The starting design is a 78-residue helical minibinder that lays its first two helices across the strands and neighbouring loops of its target, the endoribonuclease YbeY from Treponema. All structures and binding effects described here are computed, not measured.

Target sequence: MADRIAVSLSENAALPSWIENVAPFTQKALGVLGFSGEEISILLCDDAYMAFLNKTYRGIEGATDVLSFENGTSYIDEEGTEWKCAGDIAISLDTLSKNAAAFETDEDSELKRLIVHGLLHLNGYDHGKEHIEEGKAPECDMLVIQEQVLAKLCGEKIIG

Starting binder: REERLRQMRPRIVMYARQAINLARHGVPKLARRVLAFFRRRVLRQFGPDDPELAEIIEAAFAFPRRRLEEIIEEQEQQ

A model of the two together, with the target as the first chain:
């Protein structure tokens, strides 16, 4: 079952040369995580737009590296296939560059981490919050799964 | 219906702006895919049990689709 992934860019953000590589990577990451039939949008943005989102939807001042907006509704298309509208992920390209420099890693590795982090959030994992479904992980289990997935995808490149 | 229209309109505006932005950056295939993706998403979320709302949604996407194609055509002339 193919997932439905749209990647877009906020106004004032510079168009990355690698924007077309984001959806194929995300598709592979969903496969490794065992999630299928998901509809997801990914917005690449600058810090200004991220700060707007962070204030508007979280009540927090300033930009962050990634925000996830879980939807969770489902539908059945005309072919009888069930799809989950998992939600939206926003990633700041400015914070991505700053984080890669600060953590002494490359931007490709950091971007992959942010995407996988967002996918886990859209699928019921959370930092420091109990999910209503039993068996859903506390923060440390999410981070373990995140690193395991990234290790399996280490040969995949988005940037570069 | 009225509550759904209120929620729907800002989303269509936001989605249309994202697709048009991609067209302005000179990536027309991605811009078209993104607009089609969001049109489908809005129709599924707001329109499956309401044919009149589905027609309103289709009409609301017609103008951004025309704008997107105009931008692409202008770029092809340059």
């Amino acid at each position: 079952m193919a997932d439905r992934i749209a990647v877009s860019l906020s106004e004032n953000a510079a168009l990355p040369s690698w924007i077309e590589n984001v959806a194929p990577f995300t598709q592979k990451a969903l496969g490794v995580l065992g999630f299928s039939g998901e509809e997801i949008s990914i917005l690449l943005c600058d810090d200004a737009y991220m700060a707007f989102l962070n204030k508007t939807y979280r009540g927090i001042e300033g930009a962050t590296d990634v925000l996830s907006f879980e939807n969770g509704t489902s539908y059945i298309d005309e072919e009888g296939t069930e799809w989950k509208c998992a939600g939206d992920i926003a990633i700041s390209l400015d914070t991505l560059s700053k984080n890669a420099a600060a953590f002494e890693t490359d931007e490709d590795s950091e971007l992959k981490r942010l995407i996988v982090h967002g996918l886990l959030h859209l699928n019921g994992y959370d930092h420091g919050k109990e999910h209503i479904e039993e068996g859903k992980a506390p923060e440390c289990d999410m981070l373990v799964i995140q690193e395991q997935v990234l290790a399996k995808l280490c040969g995949e490149k988005i940037i570069g | 219906r009225e509550e759904r229209l209120r929620q729907m309109r800002p989303r269509i505006v936001m989605y249309a702006r994202q697709a048009i932005n991609l067209a302005r950056h000179g990536v027309p295939k991605l811009a078209r895919r993104v607009l089609a993706f969001f049109r489908r998403r809005v129709l599924r979320q707001f329109g499956p049990d309401d044919p009149e709302l589905a027609e309103i949604i289709e009409a609301a996407f017609a103008f951004p689709r025309r704008r997107l194609e105009e931008i692409i055509e202008e770029q092809e002339q340059q």

On binder helix 1, Q18 and L22 meet target S8, while R17 forms a salt bridge with target E11. On helix 2, F37 rests against target R4, A6, E39, I40 and S41, and binder R41 pairs with target D88. Edited positions always belong to the binder, and the baseline is the best design so far.

## Step 1: positions 17, 22, 37 and 40

Together, R to K at position 17, L to D at 22, F to L at 37 and R to F at 40 push predicted binding sharply downward. No reliable binding arrangement emerges. Burying a charge near target S8 and losing the binder's F37 ring are both plausible causes.

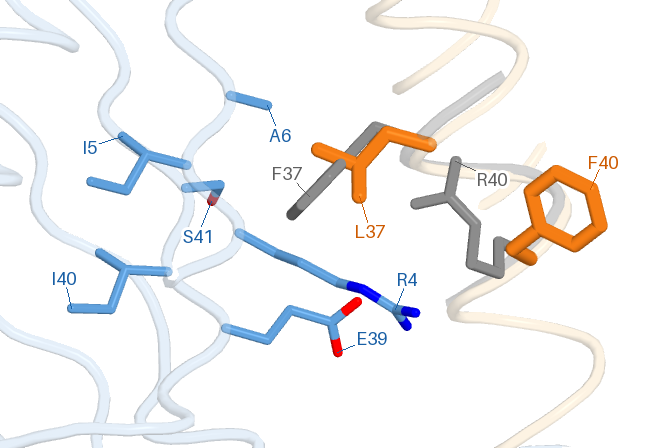
F to L at 37 and R to F at 40, overlaid on the earlier pose near target R4 and E39, with old side chains gray, new ones orange and target residues blue. In every panel, a dashed line is a polar contact in that particular model; the description keeps to bonds found in a majority of the models.

## Step 2: position 37

With F to Y at position 37, modelled affinity sinks far below the baseline. The binder cannot be placed with confidence, suggesting that the patch around target A6 and I40 poorly accommodates an added hydroxyl.

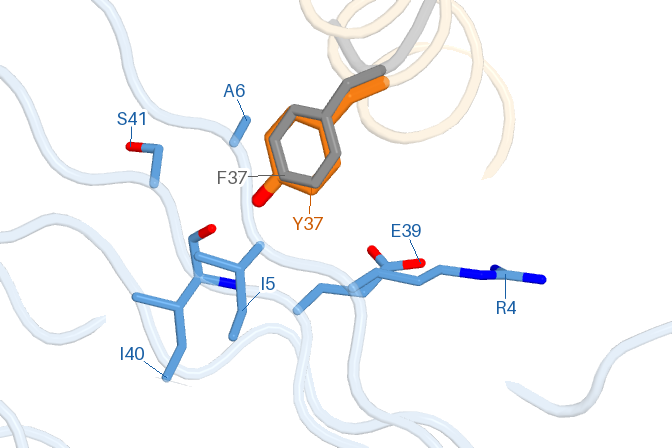
F to Y at 37, beside target A6, E39 and I40.

## Step 3: positions 17, 22, 37 and 38

Changing R to A at position 17, L to E at 22, F to W at 37 and F to L at 38 is predicted to leave a much poorer binder. Its placement is uncertain. The edits remove the charge facing target E11 and alter packing residues together, so none can be singled out.

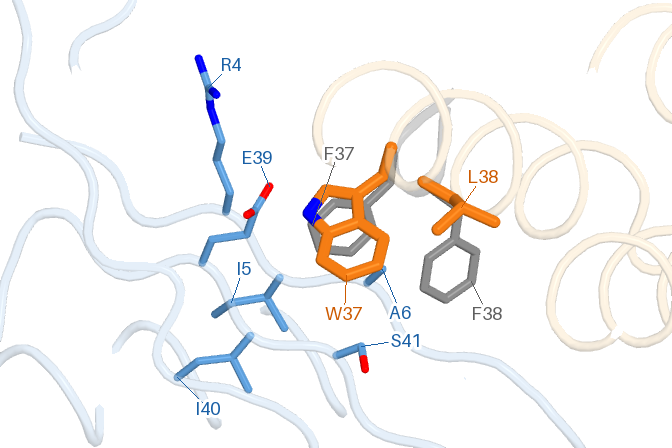
F to W at 37 and F to L at 38, overlaid on the earlier pose near target A6 and S41.

## Step 4: position 37

For F to M at position 37, the prediction is greatly reduced binding. No dependable complex results. Methionine is hydrophobic, but its flexible chain may cover the target's strands less well than a flat ring.

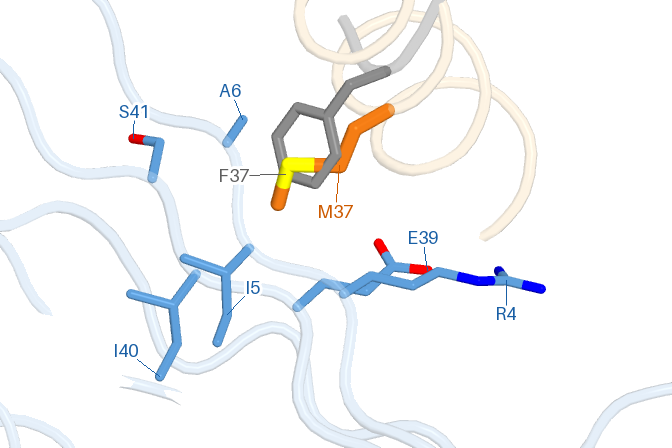
F to M at 37, beside target R4, A6 and S41.

## Step 5: position 30

Following L to M at position 30, computed binding is essentially unaltered. Methionine keeps leucine's contact with target I19 and also reaches target E20, without evident benefit. Leucine stays.

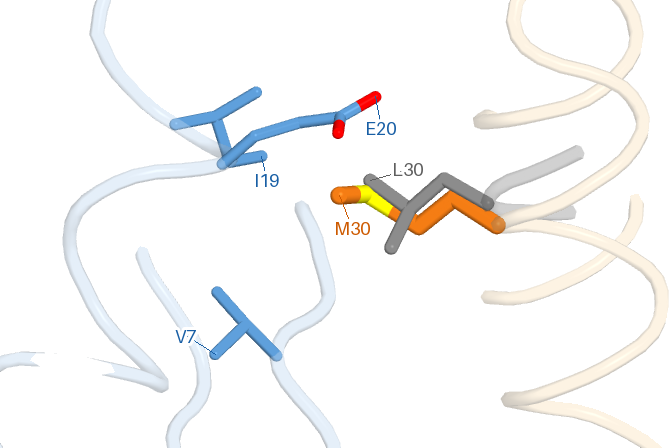
L to M at 30, near target V7, I19 and E20.

## Step 6: position 38

The edit F to H at position 38 drives predicted binding steeply down. Phenylalanine lies against target S41, whereas the variant has no trustworthy fit. A smaller, more polar ring probably fills this space poorly.

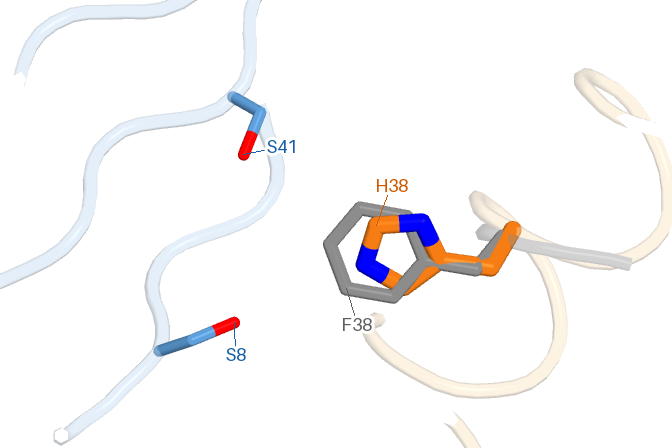
F to H at 38, near target S8 and S41.

## Step 7: position 34

With V to A at position 34, expected affinity rises, giving a new baseline. Valine presses on target S8; alanine only grazes target A6 and V7. Binder L30 gains contact with target E20, while binder Q18 stops packing against target S8. The smaller side chain may let helix 2 settle more comfortably.

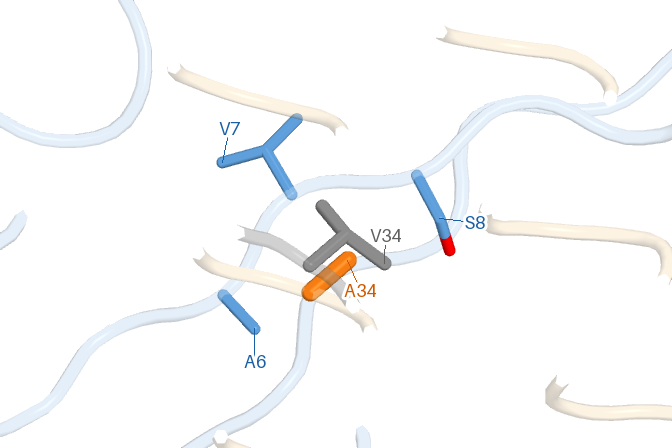
V to A at 34, facing target A6, V7 and S8.

## Step 8: position 27

Changing V to R at position 27 is predicted to leave binding about the same. This loop residue keeps its contact with target L15 and adds a salt bridge to target E20, whose value may be offset by the cost of shedding water. The edit is not kept here.

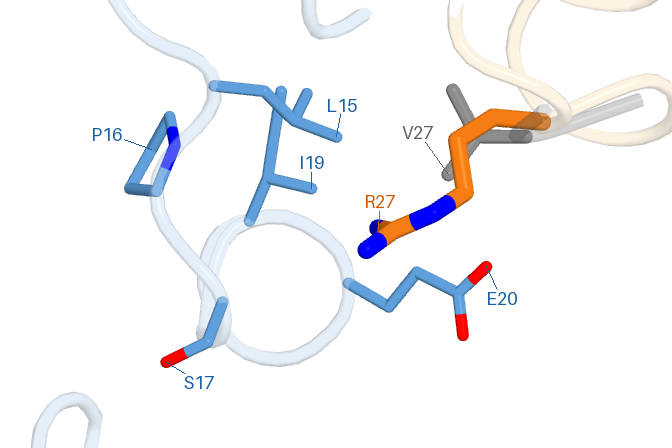
V to R at 27, near target L15 and E20.

## Step 9: positions 22 and 41

For L to M at position 22 with R to W at 41, the prediction is far weaker binding. The complex is poorly defined. Tryptophan is bulky and cannot replace the salt bridge to target D88, though the change beside target S8 may also contribute.

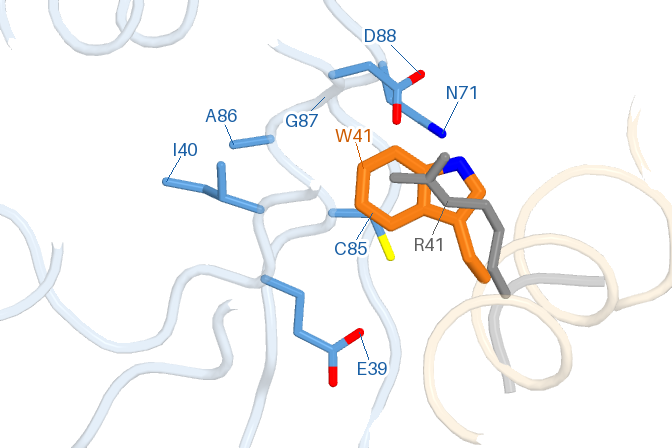
R to W at 41, near target E39, G87 and D88.

## Step 10: position 37

Following F to L at position 37, computed binding is reduced. Leucine still touches target A6 and E39 but no longer reaches R4, I40 or S41. Binder H25 also loses target L9, and a new salt bridge from binder R40 to target E39 apparently fails to compensate.

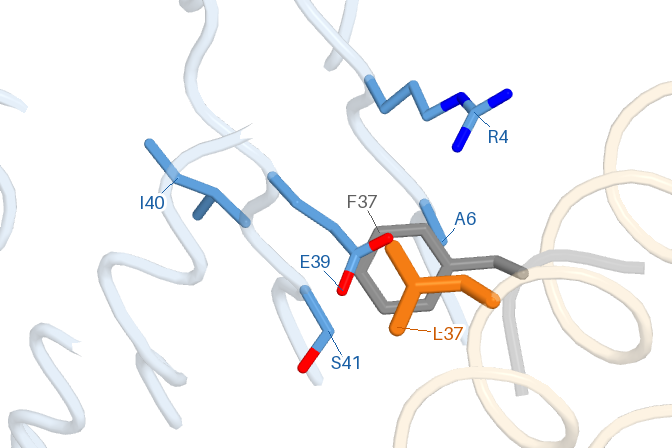
F to L at 37, beside target A6, E39 and I40.

## Step 11: positions 17, 33, 40 and 44

Combining R to Y at positions 17 and 33 with R to E at 40 and 44 pushes predicted binding far downward. Binder Y17 loses target E11, although binder Y33 settles against target I5 and A6, and binder E44 retains target Y75. So much lost positive charge may be costly near the target's acidic residues.

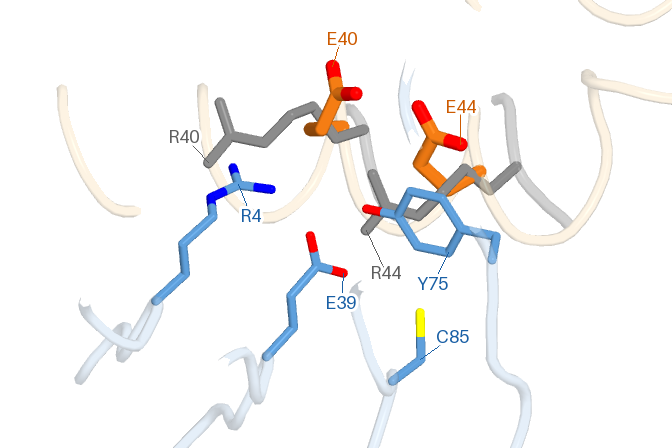
R to E at 40 and 44, near target R4, E39 and Y75.

## Step 12: position 14

With M to Q at position 14, modelled affinity falls far below the baseline. No convincing placement is found. Methionine only brushes target Y49, so the contacts do not explain so large a loss.

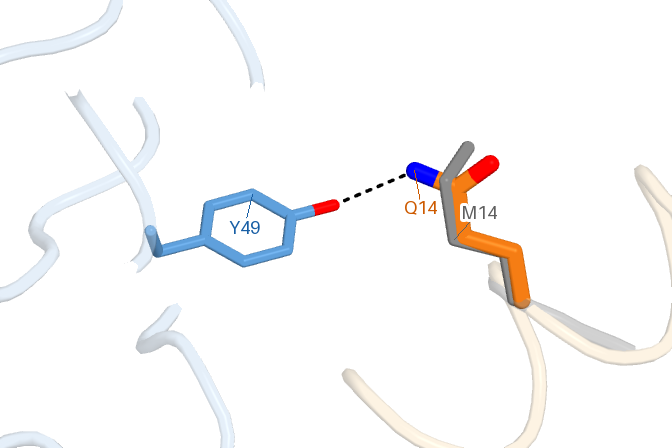
M to Q at 14, beside target Y49.

## Step 13: positions 10, 14, 27 and 63

Changing P to F at position 10, M to Q at 14, V to R at 27 and F to A at 63 is predicted to give a better binder, and all four carry forward. Binder F10 reaches target F52, where proline had no lasting contact. Binder Q14 hydrogen-bonds to target Y49, binder R27 pairs with target E20, and position 63 remains off the interface.

Since neither Q14 nor R27 helps alone, aromatic packing or a steadier helix without proline is a reasonable explanation, but no variant isolates it.

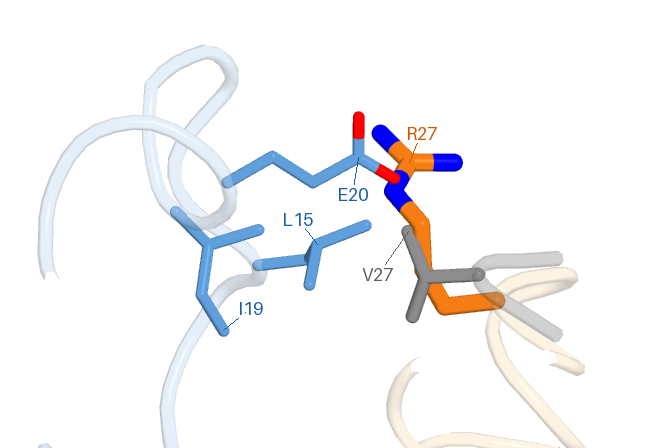
V to R at 27, near target L15, I19 and E20.

## Step 14: positions 14 and 21

For Q to L at position 14 with N to A at 21, the prediction is enhanced binding, and both join the baseline. Leucine trades the hydrogen bond to target Y49 for packing against F52. Alanine gives up hydrogen bonds to the target backbone at L9 and S10.

Binder Q18 and Q45 now hydrogen-bond to target Y49 and N71, respectively, and binder L22 reaches target L9. A closer overall fit may outweigh the lost bonds, with either edit responsible, or both.

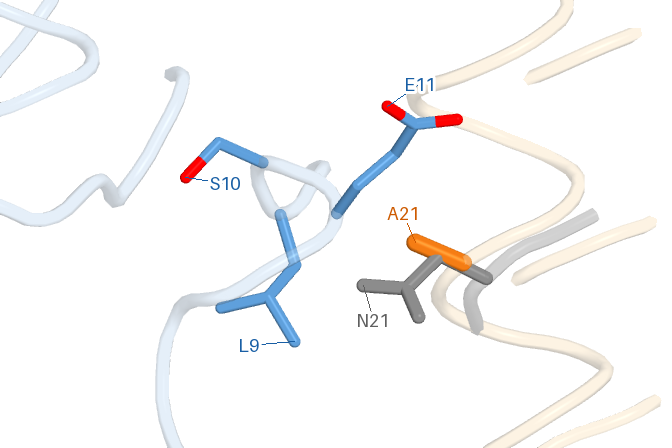
N to A at 21, facing target L9, S10 and E11.

## Step 15: position 14

Following L to Y at position 14, computed binding is greatly reduced. Tyrosine touches target Y49 as well as F52, but binder R17 loses target E11. The larger ring may displace helix 1.

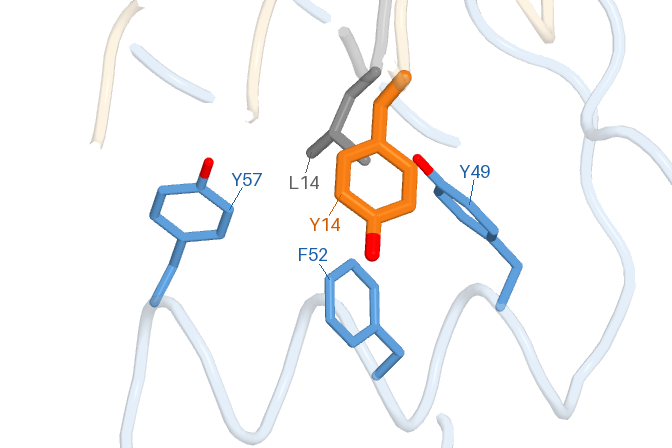
L to Y at 14, among target Y49, F52 and Y57.

## Step 16: positions 25, 30, 37 and 41

Together, H to N at position 25, L to M at 30, F to I at 37 and R to M at 41 barely move predicted binding, and the baseline stands. Binder N25 loses target L9, binder M30 shifts toward target V7, and binder I37 covers target R4, I5 and A6. Binder M41 lies against target S41 and G87 without the D88 salt bridge, while binder R40 gains one to target E39. These shifts may offset one another, though they do not clearly explain why losing the ring is tolerated here.

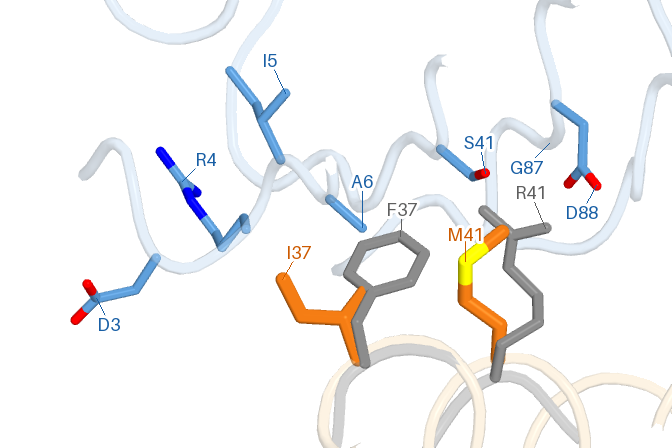
R to M at 41 and F to I at 37, near target A6, S41 and D88.

## Step 17: positions 29 and 72

With K to E at position 29 and I to V at 72, expected affinity stays roughly level with the baseline. Neither position holds a target contact before or after, although binder A21 gains packing against target L9. Neither edit is kept.

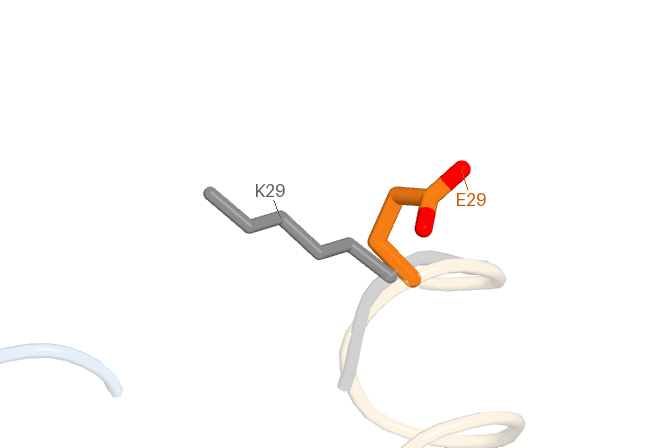
K to E at 29, with no target residue close enough to draw.

## The resulting design

The best design comes from step 14 and is predicted to bind far better than the start. It carries F10, L14, A21, R27, A34 and A63.

Final binder: REERLRQMRFRIVLYARQAIALARHGRPKLARRALAFFRRRVLRQFGPDDPELAEIIEAAFAAPRRRLEEIIEEQEQQ

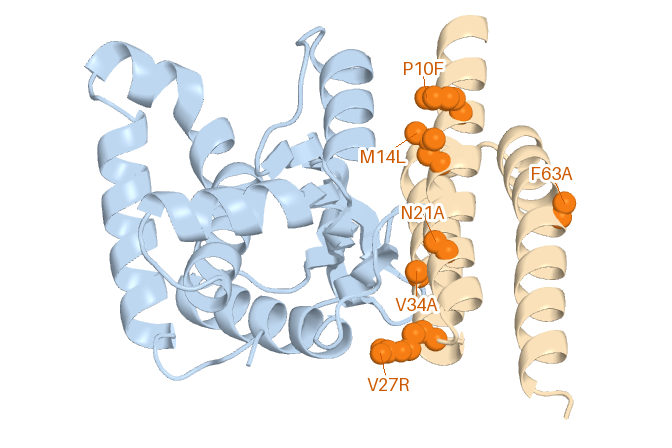
The final complex, with the target pale blue, the binder pale orange and side chains that differ from the start as orange spheres.

The predictions favor phenylalanines at binder positions 37 and 38 over the target's strands, with hydrophobic F10 and L14 against target F52. Binder L22 and L30 extend that packing to target L9 and I19. Polar support comes from binder Q18, facing target S8 and Y49, and binder Y15 and R41, facing target D88. A small side chain is favored at 34, and alanine suits 21 when paired with L14.

The predictions disfavor tyrosine at 14, histidine at 38 and every lone replacement tried at 37, although I37 and M41 are tolerated within a larger set of edits. Glutamine at 14 depends on its context. Combined edits also caution against acids at 22, tryptophan at 41 and wholesale removal of the binder's interface arginines.